Designing a minibinder for thiamine-phosphate synthase

A leucine near the end of a helix lies at the surface of our target, thiamine-phosphate synthase from Cytophagales. With a nearby valine and isoleucine, it forms a hydrophobic patch bordered by two lysines and an aspartate.

Target sequence: MISKLHYISTEKKDKNHLLHIQEACEAGCRWIQLRAKNIETEEYIALAKKAKVITDLHNAILLINDRPDVAKAVNADGVHVGKEDILPSEARAILGEGKIVGGTANTIEDIQRLYDFGVDYIGLGPFRFTQTKKKLSPILGLEGYQSLLDECKSRGIDTPIIAIGGIETKDVESILATGIYGVAVSGLIANAEHPGKVVSALEQELQHQTTI

Starting minibinder, 74 residues: MSSRERLEERTKEIYEKYRDALTSPEDLNEFLLLLVDNGMDVTDDPEEQEEYLEEVSELGREIRERLERRRRRR

Predicted structure:
């Protein structure tokens, strides 16, 4: 079952991916995506092996960003691929059946392509502009999500859709009211003074959504 | 000595060195990551590495449960 709360790892000068993942798991996150950039294959595999031990310790799901070969090498639970990465169908061929494959979408055409590939979930964004994303992707906001989800319904696309990009706790109730399946966060948890409280608040909002 | 035997010996050495210091989640995390590095140094066989990582994960869960029981009793 696809989680309603996805944690995407980050790193800072004083805190690497592994420590962030450990803290997210301690705070209650159980769906973890390791997202390391500018890293060679063998180094990414070594990092992912360590991340896998941490997520196993907490009975959490581990996805690898961009690299199905890395996910296969460490027996991760699956992969998330962006639009500029390997195709979801190619990721499935590498990983085999029974592994999770998610993909990024920005438009209805992206959603349709991912649905046709048979992805397990779709990361749909950006909700809000962030400084780390400088590509010409439309900022969706609540109206964008509502419009795209309505189109998905009319097309019979029922793939779980996860909101991504600049999401804060105050946004979650409104985002979920669109009918979206869940949310992905990174800095909201990673930079929190009290990550356990942030995760608890997010889980409470997401639990109210499950009755819909 | 076989790689499997070397993995077992190195795991025991590391565990004995750390066992009195395993008192917090941070200590457990550091110990488990050291075991992962140990496996990468001892064998290049992907199947052996995968089996070892599963053993490391099982050991981690056992130690975590012991630490949680100690906290509740104290």
């Amino acid at each position: 079952m696809i989680s309603k709360l996805h944690y995407i790892s980050t790193e800072k000068k004083d805190k690497n991916h592994l420590l962030h993942i450990q803290e997210a798991c301690e705070a209650g996150c159980r769906w973890i995506q390791l997202r390391a950039k500018n890293i060679e294959t063998e180094e990414y595999i070594a990092l992912a092996k360590k991340a896998k031990v941490i997520t196993d310790l907490h009975n959490a799901i581990l996805l690898i960003n961009d690299r199905p070969d890395v996910a296969k090498a460490v027996n991760a639970d699956g992969v998330h691929v962006g639009k500029e990465d390997i195709l979801p169908s190619e990721a499935r061929a590498i990983l085999g059946e029974g592994k999770i494959v998610g993909g990024t979408a920005n438009t209805i055409e992206d959603i349709q392509r991912l649905y046709d590939f048979g992805v397990d979930y779709i990361g749909l964004g950006p909700f809000r502009f962030t400084q780390t994303k400088k590509k010409l992707s439309p900022i969706l906001g609540l109206e964008g999500y509502q419009s795209l989800l309505d189109e998905c319904k009319s097309r019979g696309i029922d793939t779980p859709i996860i909101a991504i990009g600049g999401i804060e706790t105050k946004d979650v109730e409104s985002i979920l009211a669109t009918g979206i399946y869940g949310v992905a966060v990174s800095g909201l948890i990673a930079n929190a003074e009290h990550p356990g409280k942030v995760v608890s608040a997010l889980e409470q909002e997401l639990q109210h959504q499950t009755t819909i | 000595m076989s790689s499997r035997e070397r993995l077992e010996e190195r795991t025991k050495e590391i565990y004995e060195k750390y066992r009195d210091a395993l008192t917090s989640p941070e200590d457990l995390n550091e110990f488990l990551l050291l075991l992962v590095d140990n496996g990468m140094d001892v064998t290049d066989d992907p199947e052996e590495q995968e089996e070892y990582l599963e053993e490391v994960s099982e050991l981690g869960r056992e130690i975590r449960e012991r630490l949680e029981r100690r906290r509740r009793r104290r």

Every structure and every effect on binding here is a computed estimate, presumably reasonable, and none has been measured.

That leucine is target L57. From helix 2 of the binder, L28, L32, L33 and V36 cover the patch around it, while D37 forms a salt bridge with target K50. From helix 3, binder Q49 and S57 hydrogen-bond to target K49 and D56, and binder R61 and R64 reach the backbone of target D56 and L57. We compare each variant with the running best, initially this design.

1. True or false: compared with the running best, does V36->Y + R61->Y change binding very little? Prediction: false; binding deteriorates greatly. Binder V36, in helix 2, rests against target K50 and V53, and binder R61, in helix 3, bonds to the backbone of target D56. With both tyrosines, no reliable binding arrangement emerges. A large ring may not fit where valine sits, but we cannot separate the two effects. Neither replacement is kept.

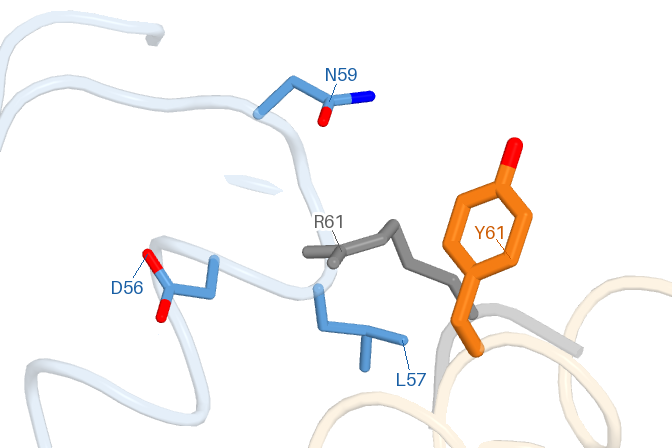
R61->Y laid onto the earlier pose, with the old side chain gray, the new one orange, and target D56, L57 and N59 blue. The close-ups each come from a single predicted structure, whose polar contacts are dashed; some don't hold up in repeat predictions, and the text doesn't count them.

2. Can you tell me how binding shifts, if at all, with R64->H? Prediction: it shifts downward. Histidine at this helix 3 position still touches target L57 but loses arginine's hydrogen bond to its backbone, probably for lack of reach. Binder R61 also loses its backbone bond, and binder E26 comes near the like charge of target E26. The starting design remains the running best.

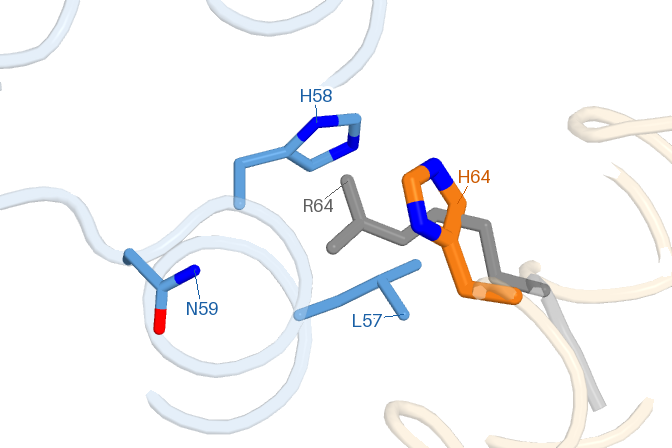
R64->H beside target L57, H58 and N59.

3. Would you classify binding after R61->K as increased, decreased or unchanged? Prediction: increased. Arginine hydrogen-bonds to the backbone of target D56, whereas lysine keeps the positive charge but only grazes target D56, L57 and N59. The contacts do not explain the gain, though they warn us that a modelled hydrogen bond need not be worth preserving. We carry K61 forward.

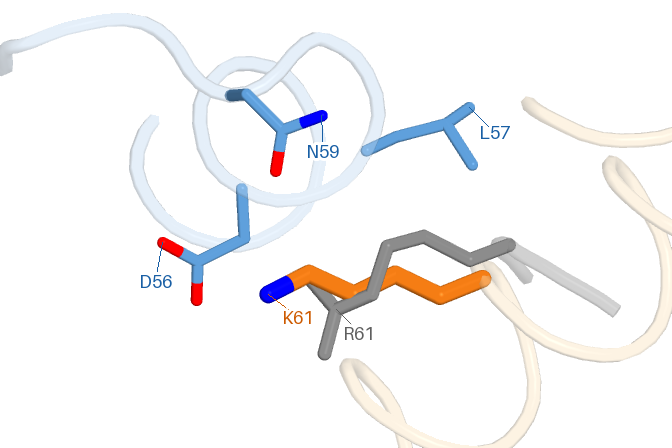
R61->K with target D56, L57 and N59.

4. How would you characterise the binding outcome of P25->G? Prediction: improved binding. Proline in this binder loop leans on target E26; glycine makes no lasting contact with the target. Meanwhile, binder V36 gains contact with target K49. Glycine permits backbone angles that proline forbids, so a freer loop may let helix 2 settle better. G25 joins the running best.

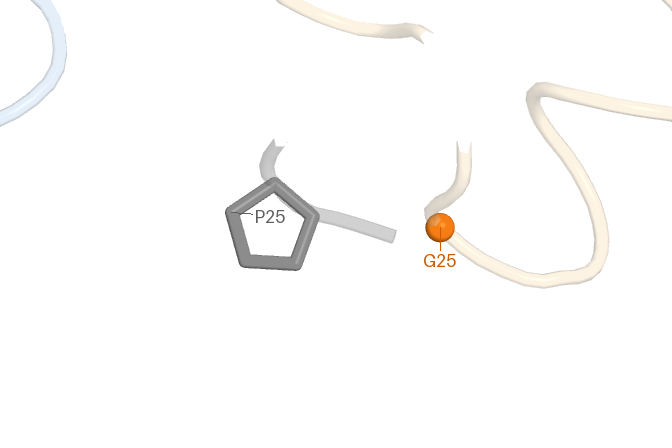
P25->G, with the old binder laid onto the new pose.

5. Is binding preserved, improved or reduced following Q49->W + G60->Y? Prediction: sharply reduced. In helix 3, binder Q49 hydrogen-bonds to target K49, and binder G60 just brushes target L57. The variant cannot be placed on the target with confidence. Losing the polar partner could hurt, as could forcing a ring into the space beside a glycine. Both replacements are dropped.

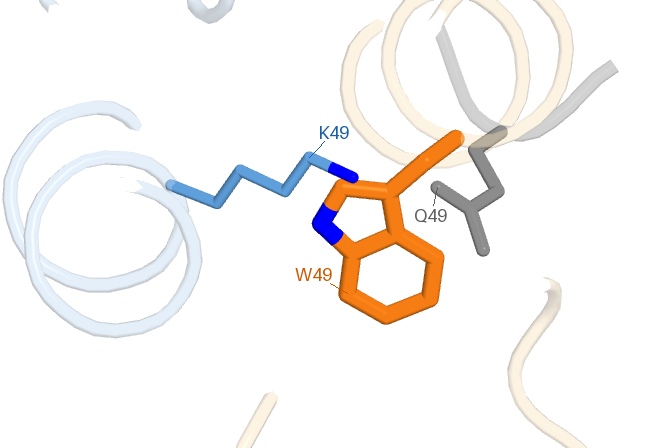
Q49->W laid onto the earlier pose, near target K49.

6. True or false: does D37->E + M40->W leave binding much as it is? Prediction: false; binding deteriorates severely. In helix 2, binder D37 pairs with target K50, while binder M40 lies against target A46 and K49. After the change, the binder's position is too uncertain to assign contacts. Glutamate moves the charge outward and tryptophan swaps a flexible chain for rigid rings; either might spoil the fit. We keep D37 and M40.

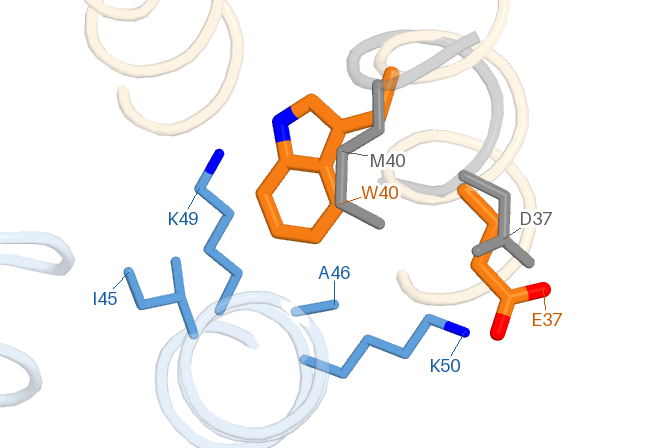
D37->E + M40->W laid onto the earlier pose, with target I45, A46, K49 and K50.

7. Which way, if any, does binding shift with L53->F + S57->N? Prediction: it shifts far downward. Binder L53 nestles against target K49 and V53, and a turn further along helix 3, binder S57 touches and hydrogen-bonds to target D56. The variant yields no dependable pose. Both side chains grow, so crowding is plausible, although neither can be singled out. The running best stands.

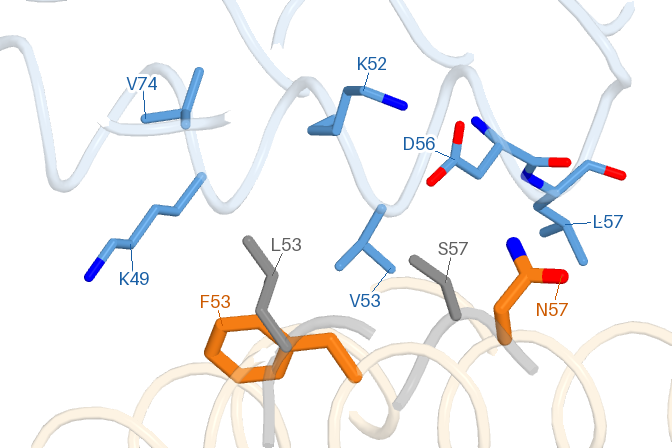
L53->F + S57->N among target K49, K52, V53, D56, L57 and V74.

8. Does L28->V + S57->W belong under increased, decreased or unchanged binding? Prediction: greatly decreased. Binder L28, in helix 2, ordinarily meets target L57, and binder S57 bonds to target D56; the variant's contacts cannot be established. Valine has less reach than leucine and favors helices less, while tryptophan puts great bulk in place of a small hydroxyl. Either could be responsible, and neither is retained.

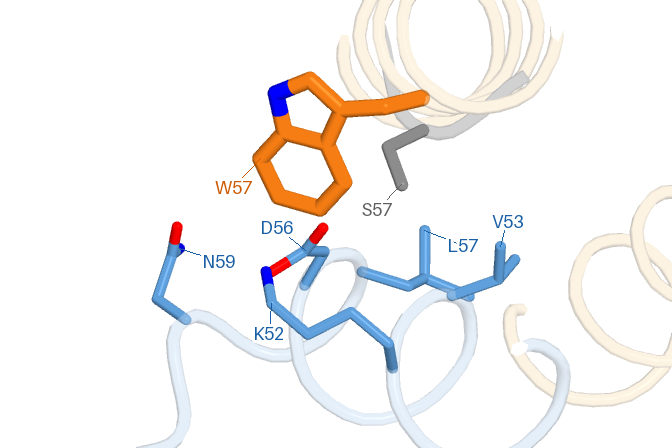
S57->W laid onto the earlier pose, with target K52, V53, D56, L57 and N59.

9. What binding outcome do you expect from L33->F? Prediction: badly impaired binding. Binder L33, in helix 2, fits against target K50 and I54, and phenylalanine alone is enough to leave the complex without a convincing arrangement. Both residues are hydrophobic, so the likely issue is size and shape: this spot seems to suit a branched chain better than a broad, flat ring. L33 stays.

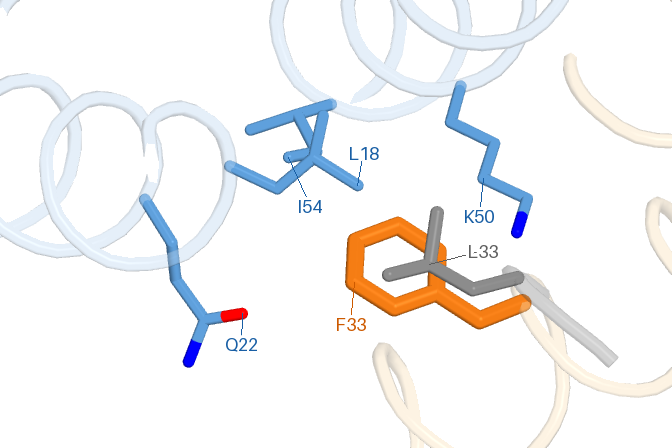
L33->F near target L18, Q22, K50 and I54.

10. Is binding preserved, improved or reduced by D37->E on its own? Prediction: strongly reduced. Glutamate keeps the salt bridge to target K50 and also lies against it, but the binder shifts. Although binder M40 gains contact with target K50, binder L28, L32 and L33 lose contact with target L57, V53 and K50, respectively. Accommodating one extra methylene apparently costs hydrophobic packing along helix 2. We keep aspartate.

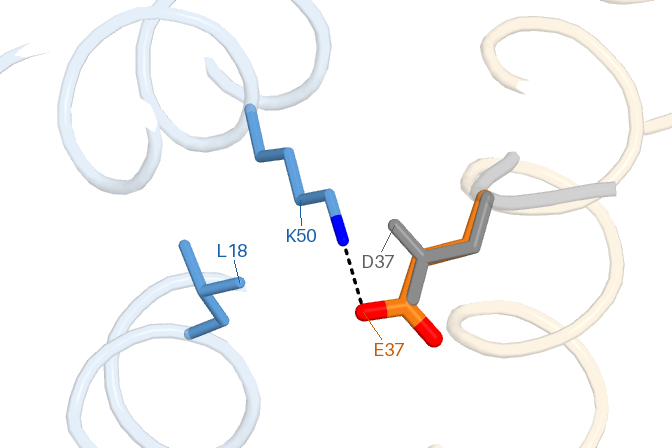
D37->E with target L18 and K50, the old binder laid onto the new pose.

11. True or false: does N29->Q + R64->K make little difference to binding? Prediction: false; binding improves. In helix 2, binder N29 merely touches target Q22; the longer glutamine adds a hydrogen bond to it and reaches target I54, which binder L33 now releases. Binder K64 keeps arginine's packing and backbone bond at target L57 without its close approach to the positive target R30. Better reach, less repulsion or both may account for the gain. Both replacements go forward.

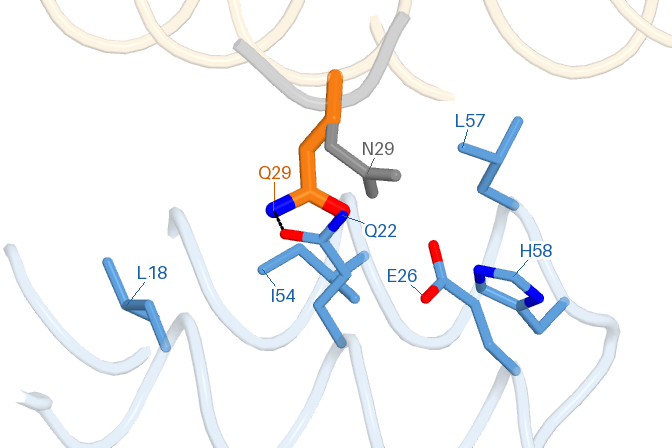
N29->Q among target L18, Q22, E26, I54, L57 and H58.

12. Can you say how binding moves, if at all, with M40->L + S57->K? Prediction: it moves steeply downward. Binder L40 keeps methionine's contact with target A46 but loses target K49. Binder K57 trades serine's hydrogen bond for a salt bridge with target D56, and presses against target V53 and the like-charged K52. Elsewhere, binder Q29 switches its hydrogen bond from target Q22 to E26 and its packing from target I54 to L57; binder L33 regains target I54, and binder V36 loses target K49. Repulsion and rearrangement may outweigh the new bridge. Neither replacement is kept.

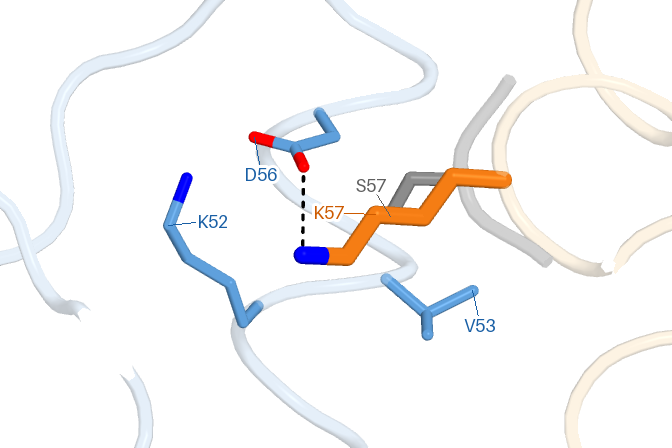
S57->K beside target K52, V53 and D56.

13. How do you classify binding with Q29->M + S57->K: increased, decreased or unchanged? Prediction: decreased by a wide margin. Binder M29 still touches target Q22 and I54 but lacks glutamine's hydrogen bond. Binder K57 again bridges to target D56 while crowding target K52, and binder V36 and L53 both lose target V53, with V36 also leaving target K49. Lysine is a suspect in both variants containing it, though neither isolates it. The running best is unchanged.

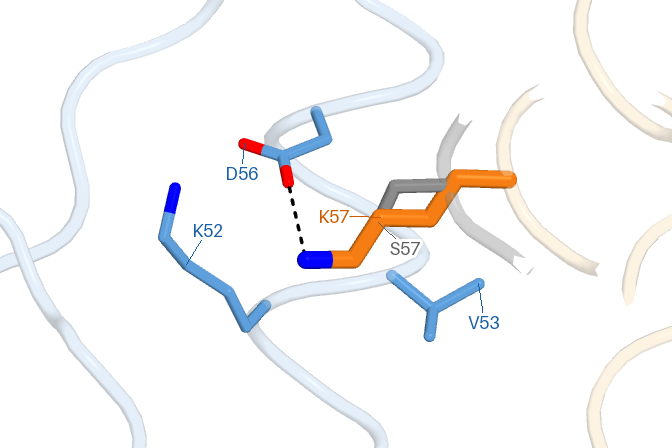
S57->K in this variant, with target K52, V53 and D56.

14. How would you describe the outcome of Q29->M + N38->L? Prediction: essentially unchanged binding. Methionine again preserves the packing against target Q22 and I54 while giving up the hydrogen bond. Binder position 38, also in helix 2, makes no consistent target contact as either asparagine or leucine. Both replacements might be neutral, or their effects might cancel. We carry neither forward.

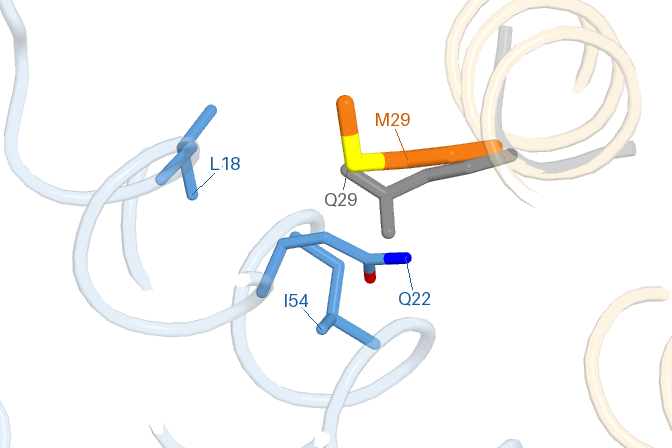
Q29->M near target L18, Q22 and I54.

15. Does K64->V preserve, improve or reduce binding? Prediction: it reduces binding greatly. Valine still touches target L57, but its short hydrocarbon side chain cannot donate lysine's hydrogen bond to the backbone. Recall that histidine also loses this bond and fares poorly, whereas arginine and lysine both make it. We can infer that the position favors a long donor. K64 stays.

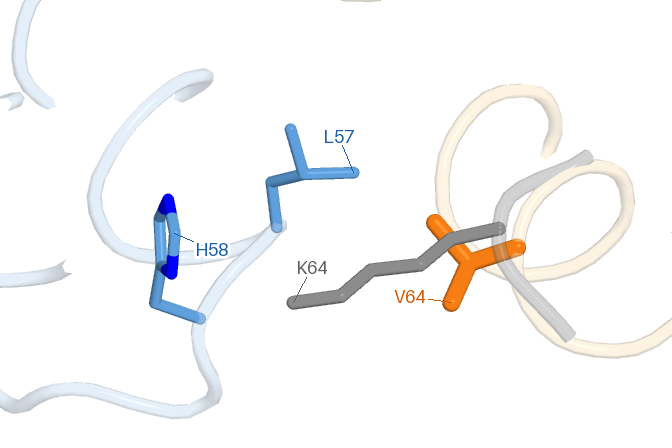
K64->V beside target L57 and H58.

16. True or false: does Q29->M alone change binding very little? Prediction: false; binding deteriorates. Contact with target Q22 and I54 survives, but the hydrogen bond to Q22 disappears and binder V36 loses target K49. Glutamine's amide therefore seems useful. Comparison with variant 14 suggests that N38->L offsets the loss, perhaps because leucine favors a helix, since no direct contact explains it. We keep Q29.

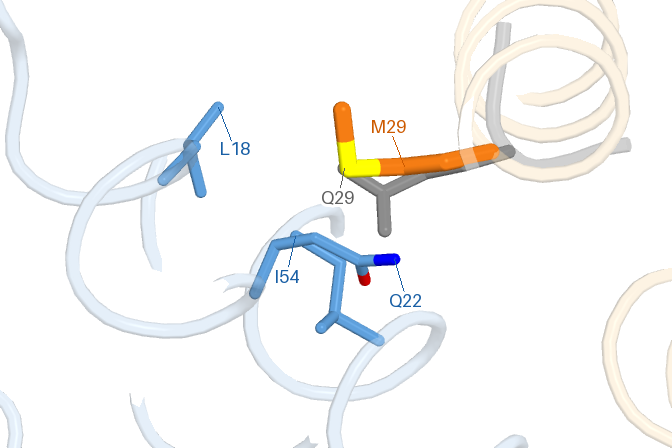
Q29->M with target L18, Q22 and I54.

The overall best is variant 11, which carries P25->G + N29->Q + R61->K + R64->K. It is predicted to bind far better than the starting design, with a confidently modelled interface.

Final sequence: MSSRERLEERTKEIYEKYRDALTSGEDLQEFLLLLVDNGMDVTDDPEEQEEYLEEVSELGKEIKERLERRRRRR

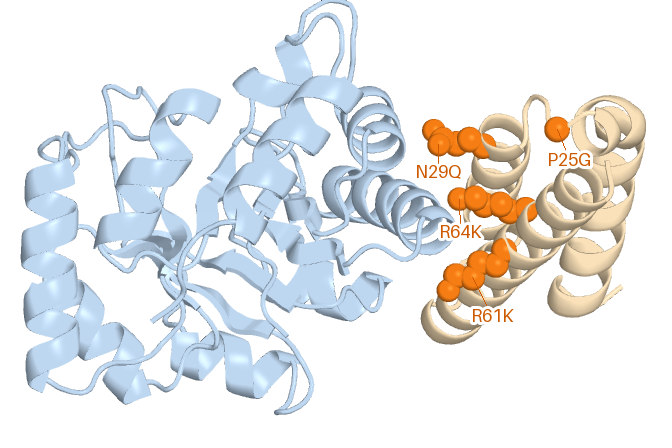
The final complex, with the target pale blue, the binder pale orange, and side chains that differ from the start as orange spheres.

What, then, does this target want? The predictions favor aliphatic side chains of moderate size: binder L28, L32, L33, V36, M40, L53 and V56 together cover the target helix from A46 to L57. Around them belong polar groups of suitable length. These are a short acid at binder 37 for target K50, glutamine at binder 29 for target Q22, and a long donor at binder 64 for the backbone of target L57. Binder Q49 and S57 supply further hydrogen bonds to target K49 and D56. The predictions also prefer glycine to proline at binder 25, and lysine to arginine at binder 61.

They disfavor phenylalanine at binder 33, a longer acid at 37, and side chains at 64 that miss the backbone bond. Aromatic rings elsewhere in the interface and larger residues at binder 57, including lysine beside target K52, also look unpromising, although that evidence comes only from paired replacements.